# Edits to a minibinder against a PPOX class F420-dependent oxidoreductase

The target is a PPOX class F420-dependent oxidoreductase from Actinomycetota.

Target sequence: MNTQITDAKYVSLVTFRRSGDRVPTAVWFTKFGDAANTYCVITETNAGKVKRIRKNPKIEIQVCDIKRKVNSNATTYPGVARLVTGSEAIAVRKAIAKRYGITYKIFSIYNTIGSVLKRRNSQPETNIIFTLND

Starting binder sequence: SLIELIVSLFREAFYPNFMMYVVDSEGASPAVVNPSDEQLEILFKQWVERFLRDVEEYLEKYDEGREFFENLKETIKAVLKYIDENQ

A model of the two together, with the target as the first chain:
């Protein structure tokens, strides 16, 4: 168990372009399932990180603050991600909702209203599970 | 205070929205990727203003959940008032 990120409220999830360029994004995350060093992240199906993970499952994690600031000497935790859909994606969303509580509800209401007003078509839910290397 | 707690909850909800739809969008500029604290507060206020307008538009078009969304509208207005008074 990696306690250094378990207590963090936010992490920077680094994904990679085909060029090898690092693309850091701050995410909500929580432990997922019973497996050691395994966590989950909600995202949006057309997000850049989803496209990058689909092509390259390598990721890196750094703890960040609420404003997504990462210390220059912050530890980098390498790992591997996979995309999940269907019942597993729903389980990820429920885990995140449980961890983040009211802030998740505010976020969810905002996005649902936007969807209703824009009359967007329903899209399959795609989320992320990642496992850190020991 | 209660309003300070509510504002902090809205700020925490803003960040993942900002990450998903602004920072992780295709073609995001370096300035957008790492905004200053001042720029983040401006973006947060703009997000809250958009939220209010969206709730207002919903209330004009739909009746489902009207009492809930009327209360949400007033809450968002209070958040904006607090932000304006503490600039």

All structures and binding changes here are computed, not measured.

## Candidate 1

The binder's Met19 rests on target Thr25, Ala26 and Arg68, Tyr21 on Glu44, and Phe51 on Ile109 and Tyr110. Could Met19 to Arg, Tyr21 to Asn and Phe51 to Trp boost affinity?

No, predicted binding falls sharply, and no reliable pose emerges. Arg19 may repel target Arg68, but any of the edits could contribute. The starting binder remains the parent sequence.

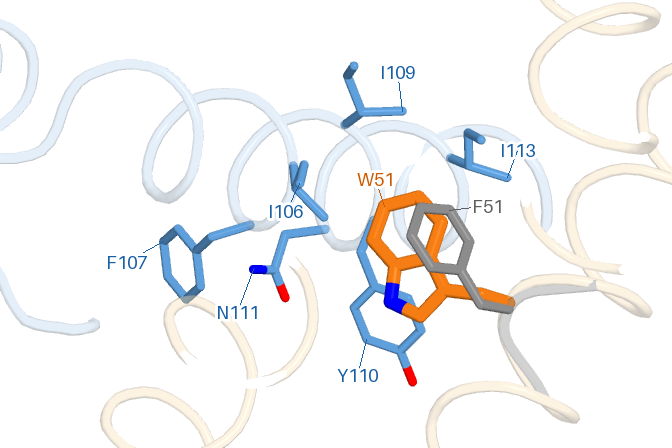
Phe51 to Trp, laid onto the earlier pose near Ile109 and Tyr110, with the old side chain gray, the new one orange and target residues blue. Each close-up shows one of several predicted models, with close polar atoms joined by dashes; only those that persist from model to model count as bonds in the text.

## Candidate 2

Binder Asn17 hydrogen-bonds to target Asn111, Asp24 forms salt bridges with Lys49 and Arg52, and Asn34 grazes Arg68. Do Asn17 to Met, Asp24 to Glu and Asn34 to Trp tend to improve or spoil binding?

They are predicted to spoil it badly and are dropped. The model cannot place the binder with confidence, so the cause stays open.

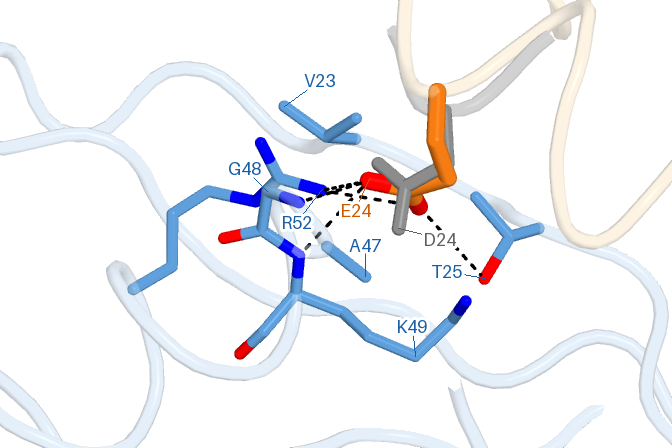
Asp24 to Glu near target Gly48, Lys49 and Arg52.

## Candidate 3

Binder Phe10 touches target Ile106, Glu12 pairs with Lys9, and Asp24 with Lys49 and Arg52. Do Phe10 to Leu, Glu12 to Asp and Asp24 to Leu weaken binding?

Yes, greatly, in the prediction, and they are discarded. No dependable pose results. Leucine cannot form salt bridges, and the shorter Asp12 may not reach Lys9.

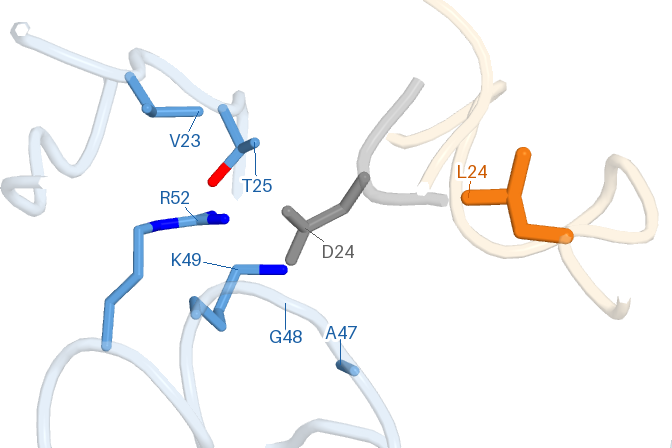
Asp24 to Leu, laid onto the earlier pose near target Lys49 and Arg52.

## Candidate 4

Binder Met19 lies against target Thr25, Ala26 and Arg68, while Asp24 also hydrogen-bonds to the backbone of Gly48 and Lys49. Does binding get worse or better with Met19 to Trp and Asp24 to Thr?

Most likely neither, by prediction, so the parent sequence stays. Trp19 keeps only Thr25, and Thr24 makes no lasting contact. New hydrogen bonds, from binder Asn34 to target Arg68 and binder Arg50 to target Tyr110, may compensate.

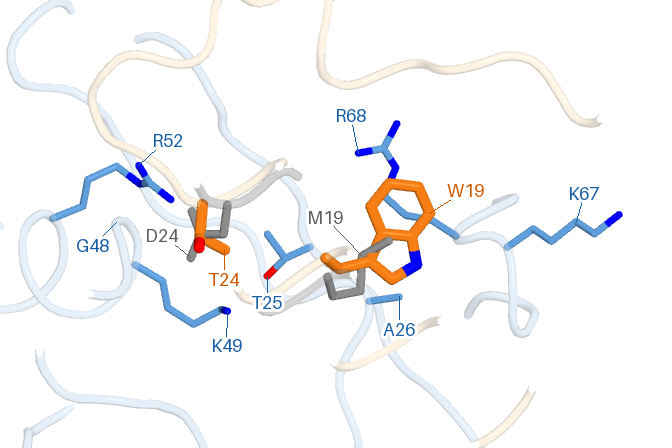
Met19 to Trp and Asp24 to Thr near target Thr25, Lys49 and Arg68.

## Candidate 5

Binder Glu12 meets target Lys9 and Thr103, and Phe69 meets Ile113. Do Glu12 to Leu and Phe69 to Leu leave the target bound more firmly than the parent sequence does?

No, the model expects a far looser hold and finds no trustworthy pose. Removing the charge facing Lys9 is a plausible cause. Neither edit is kept.

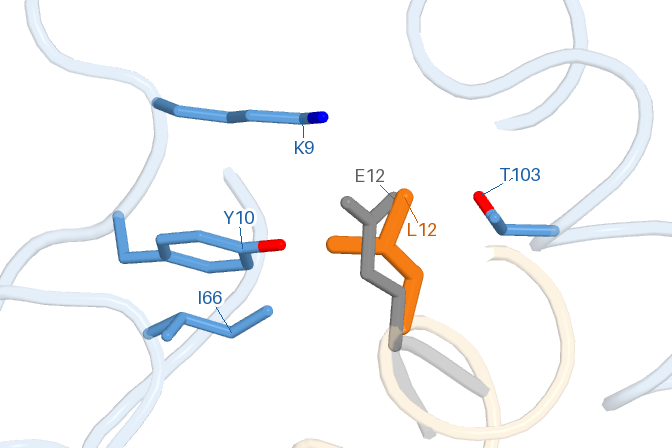
Glu12 to Leu, laid onto the earlier pose near target Lys9 and Thr103.

## Candidate 6

Binder Phe10 contacts target Ile106, Glu12 pairs with Lys9, and Phe18 has no stable partner. What is the expected effect of Phe10 to His, Glu12 to Gln and Phe18 to Met?

They are expected to diminish binding greatly and are dropped. His10 hydrogen-bonds to target Tyr110 and Met18 reaches Arg68, but neutral Gln12 only brushes Thr103. The lost salt bridge and Ile106 packing may outweigh the gains.

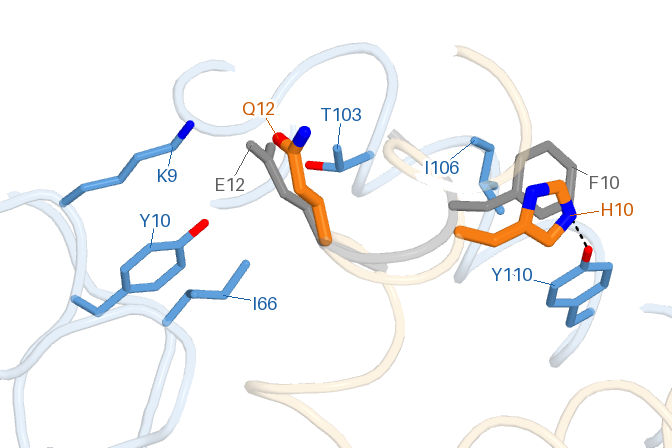
Phe10 to His and Glu12 to Gln near target Lys9, Ile106 and Tyr110.

## Candidate 7

Binder Glu57, Tyr58 and Phe68 touch target Leu117, Val116 and Ile109, respectively. Could Glu57 to Arg, Tyr58 to Phe and Phe68 to Ala boost binding?

No, computed binding drops steeply, and the parent sequence stands. The binder shifts: Phe58 adds target Ile113, Arg57 hardly reaches Leu117, and Ala68 loses contact. Shrinking residue 68 so much may undermine the binder's own packing.

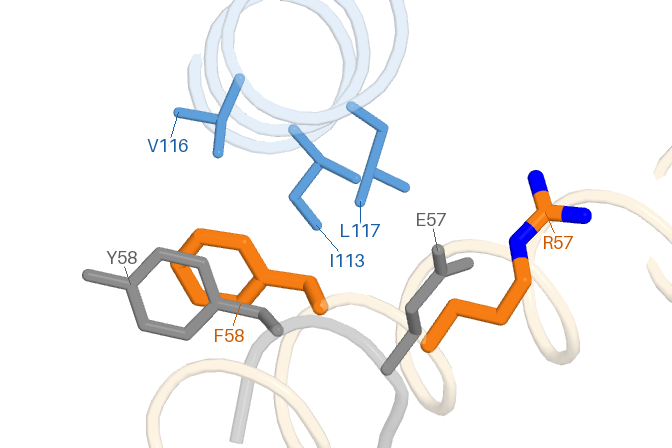
Glu57 to Arg and Tyr58 to Phe near target Ile113, Val116 and Leu117.

## Candidate 8

Binder Asn34 skims target Arg68, and Phe51 covers Ile109 and Tyr110. Do Asn34 to Gln and Phe51 to Glu tend to improve or spoil binding?

They spoil predicted binding severely and are discarded. No credible pose is found, perhaps because a carboxylate is costly to bury against hydrophobic side chains.

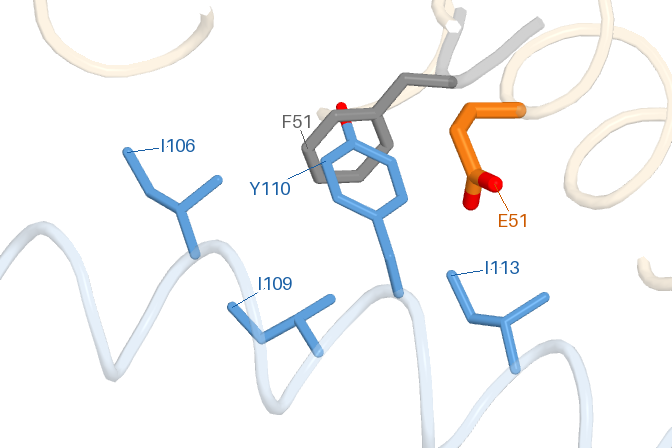
Phe51 to Glu near target Ile109 and Tyr110.

## Candidate 9

Binder Pro16 sits against target Trp28 and Phe107, and Tyr21 against Glu44. Do Pro16 to Met and Tyr21 to Phe weaken binding?

No, they are predicted to strengthen it, and this becomes the parent sequence. Met16 contacts target Tyr10, Val27, Trp28 and Ile66, while Phe21 contacts Thr43, Glu44 and Phe107. Broader nonpolar packing probably helps, and replacing proline may steady the binder's first helix, though neither edit is tested alone.

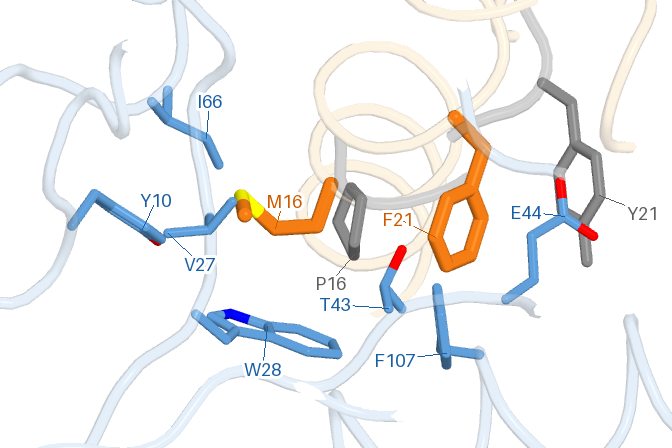
Pro16 to Met and Tyr21 to Phe near target Tyr10, Trp28 and Phe107.

## Candidate 10

Binder Met19 now touches target Lys67 and Arg68, Arg50 sits near the like-charged Lys118, and Phe68 touches Ile109. Does binding get worse or better with Met19 to Gln, Arg50 to Tyr and Phe68 to Met?

Neither, the model suggests, so they are not retained. Gln19 hydrogen-bonds to target Arg68 and the Ala26 backbone, Tyr50 grazes Tyr110, and Met68 loses Ile109. Gains and losses may cancel.

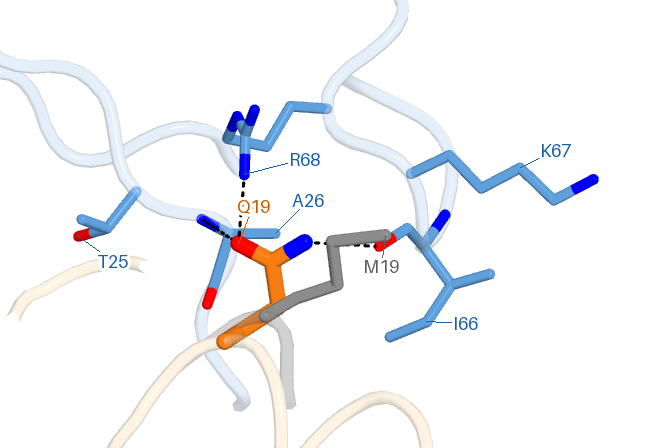
Met19 to Gln near target Ala26 and Arg68.

## Candidate 11

Binder Phe51 meets target Ile109 and Tyr110, Glu57 meets Leu117, and Tyr58 meets Val116. Do Phe51 to Ile, Glu57 to Arg and Tyr58 to Met give a firmer hold?

No, the modelled hold is about as firm, and the parent sequence stays. Ile51 keeps target Tyr110, Arg57 keeps Leu117, and Met58 spans Ile113, Val116 and Leu117. This patch seems to accept different nonpolar shapes, and Arg57 looks less likely to explain candidate 7.

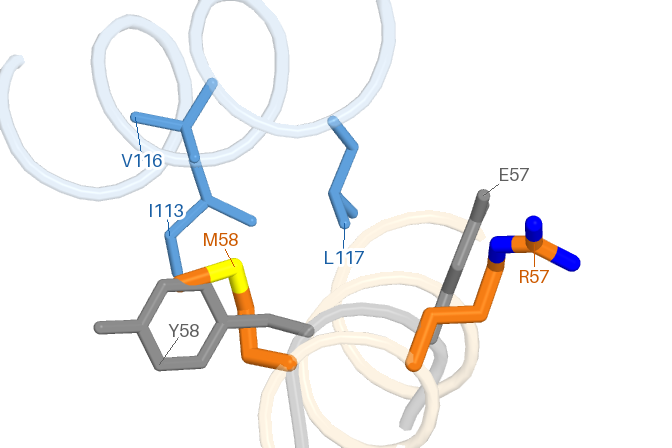
Glu57 to Arg and Tyr58 to Met near target Ile113, Val116 and Leu117.

## Candidate 12

Binder Ala28, in a loop, has no steady partner, and Arg50 lies near target Lys118. What is the expected effect of Ala28 to Glu and Arg50 to Glu?

Essentially no effect is expected, and neither is kept. Glu28 stays uninvolved, while Glu50 hydrogen-bonds to target Tyr110. The contacts do not explain why this brings no gain.

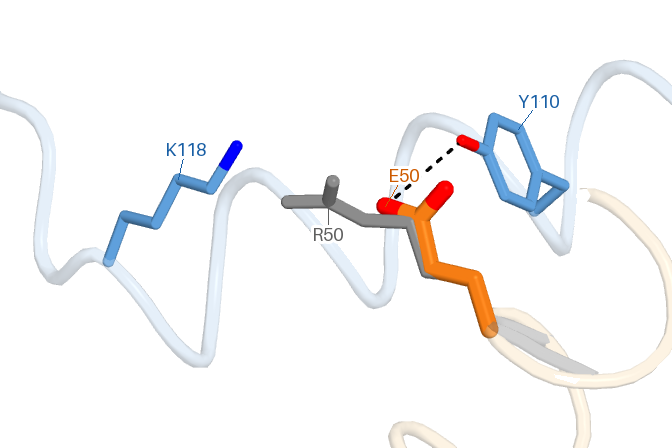
Arg50 to Glu near target Tyr110 and Lys118.

## Candidate 13

Binder Ser29 and Val32 make no persistent target contact. Could Ser29 to Thr and Val32 to Ala boost binding?

No, predicted binding stays level, probably because neither new residue engages the target either. The parent sequence is unchanged.

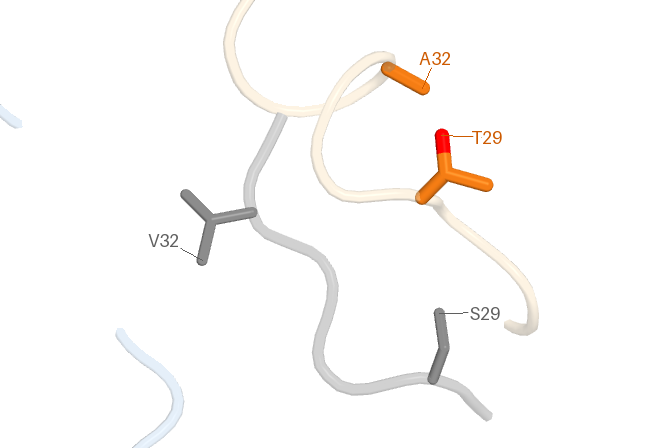
Ser29 to Thr and Val32 to Ala, with the old binder laid onto the new pose and no target residue close enough to draw.

## Candidate 14

Binder Glu12 pairs with target Lys9 and now hydrogen-bonds to Tyr10 and Thr103, while Phe69 touches Ile113. Do Glu12 to Val and Phe69 to Trp tend to improve or spoil binding?

They spoil computed binding badly and are dropped. Trp69 spreads across target Ile113, Val116 and Leu117, and Val12 rests on Thr103 and Ile106. The extra packing apparently cannot replace Glu12's polar bonds.

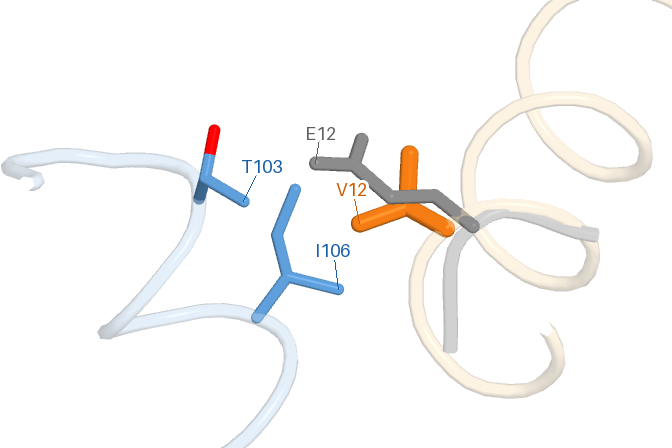
Glu12 to Val near target Thr103 and Ile106, with the old binder laid onto the new pose.

## Candidate 15

Binder Glu12 bonds to target Lys9, Tyr10 and Thr103, and Ala13 nestles against Ile106 and Phe107. Do Glu12 to Thr and Ala13 to Tyr weaken binding?

Yes, a large loss is predicted, and both are discarded. The pose moves, Thr12 only skims target Ile66, and Tyr13 reaches Phe107, Tyr110 and Asn111, while binder Asn17 loses its bond to Asn111. Crowding and the missing charge may both matter.

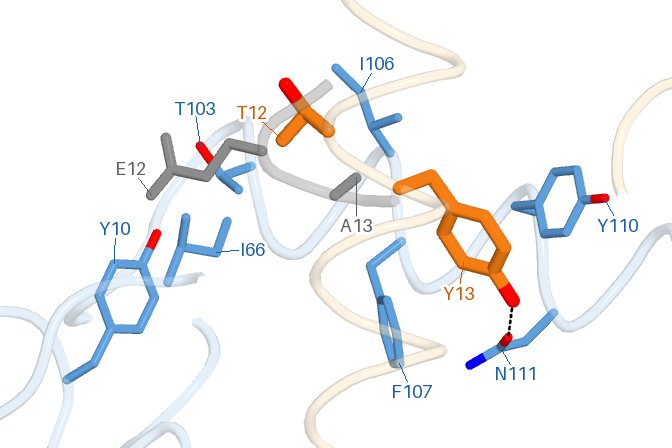
Glu12 to Thr and Ala13 to Tyr near target Ile66, Phe107 and Asn111.

## Candidate 16

Binder Met20 contacts target Val27, Trp28, Ile42 and Phe107, Asp24 pairs with Lys49 and Arg52, and Arg50 neighbors Lys118. Does binding get worse or better with Met20 to Phe, Asp24 to Asn and Arg50 to Glu?

Worse, by prediction, so the parent sequence stands. Glu50 gains a salt bridge with target Arg120, but Asn24 loses its polar bonds. Phe20 lies on Ile42, Thr43, Glu44 and Phe107, which binder Phe21 no longer touches. Since Thr24 and Glu50 appeared in level candidates, crowding by Phe20 may contribute.

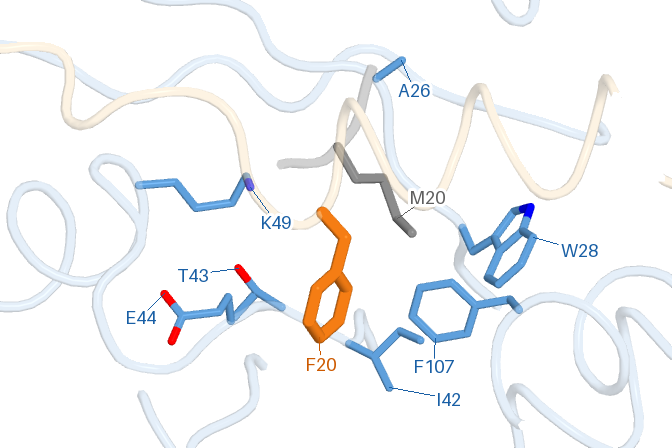
Met20 to Phe near target Ile42, Glu44 and Phe107.

## Candidate 17

Binder Leu9 touches target Ile102, Met19 touches Lys67 and Arg68, and Pro35 has no regular contact. Do Leu9 to Gln, Met19 to Glu and Pro35 to Ala leave the target bound more firmly?

Yes, more firmly in the model, and all three are kept. Gln9 retains Ile102 and Ala35 stays uninvolved. Glu19 hydrogen-bonds to the target's Ala26 backbone and forms a salt bridge with Arg68. Charge pairing would fit the results with Gln19 and Arg19, though no candidate isolates it.

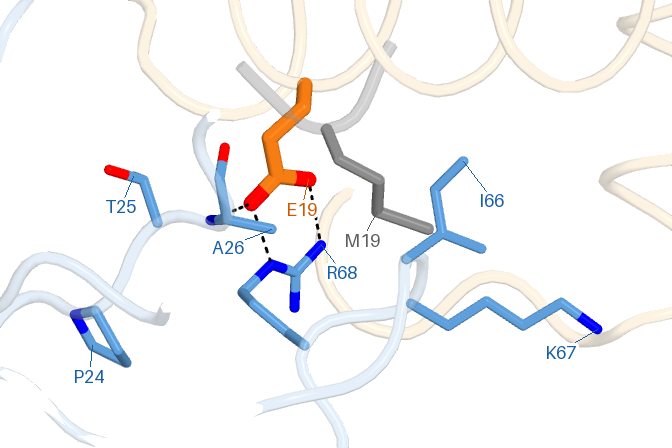
Met19 to Glu near target Thr25, Ala26 and Arg68.

## What the target wants

Candidate 17 is the best overall, with far better predicted binding than the start. It carries Leu9 to Gln, Pro16 to Met, Met19 to Glu, Tyr21 to Phe and Pro35 to Ala.

Final binder sequence: SLIELIVSQFREAFYMNFEMFVVDSEGASPAVVNASDEQLEILFKQWVERFLRDVEEYLEKYDEGREFFENLKETIKAVLKYIDENQ

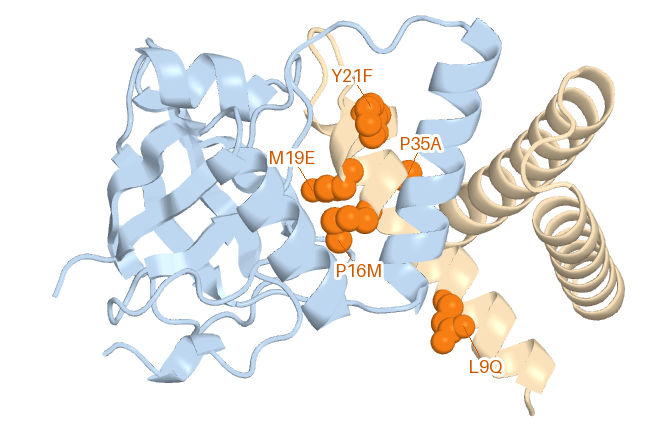
The final complex, with the target pale blue, the binder pale orange and side chains that differ from the start as orange spheres.

The predictions favor a first binder helix that combines acidic and nonpolar side chains. Glu12 pairs with target Lys9, and every candidate replacing it fares far worse, though always alongside other edits. Glu19 pairs with target Arg68. Asp24 pairs with Lys49 and Arg52, although one candidate stays level without it.

Binder Met16, Met20 and Phe21 cover the surface around target Trp28, Ile42 and Phe107, with small Ala13 beside them and Asn17 bonding to target Asn111. Binder positions 51, 58 and 69 suit hydrophobic side chains facing target Ile109, Tyr110, Ile113 and Val116.

With the caveat that edits came in groups, the predictions favor avoiding loss of Glu12, positive charge at 19, bulky rings at 13 or 20, glutamate or tryptophan at 51, and alanine at 68.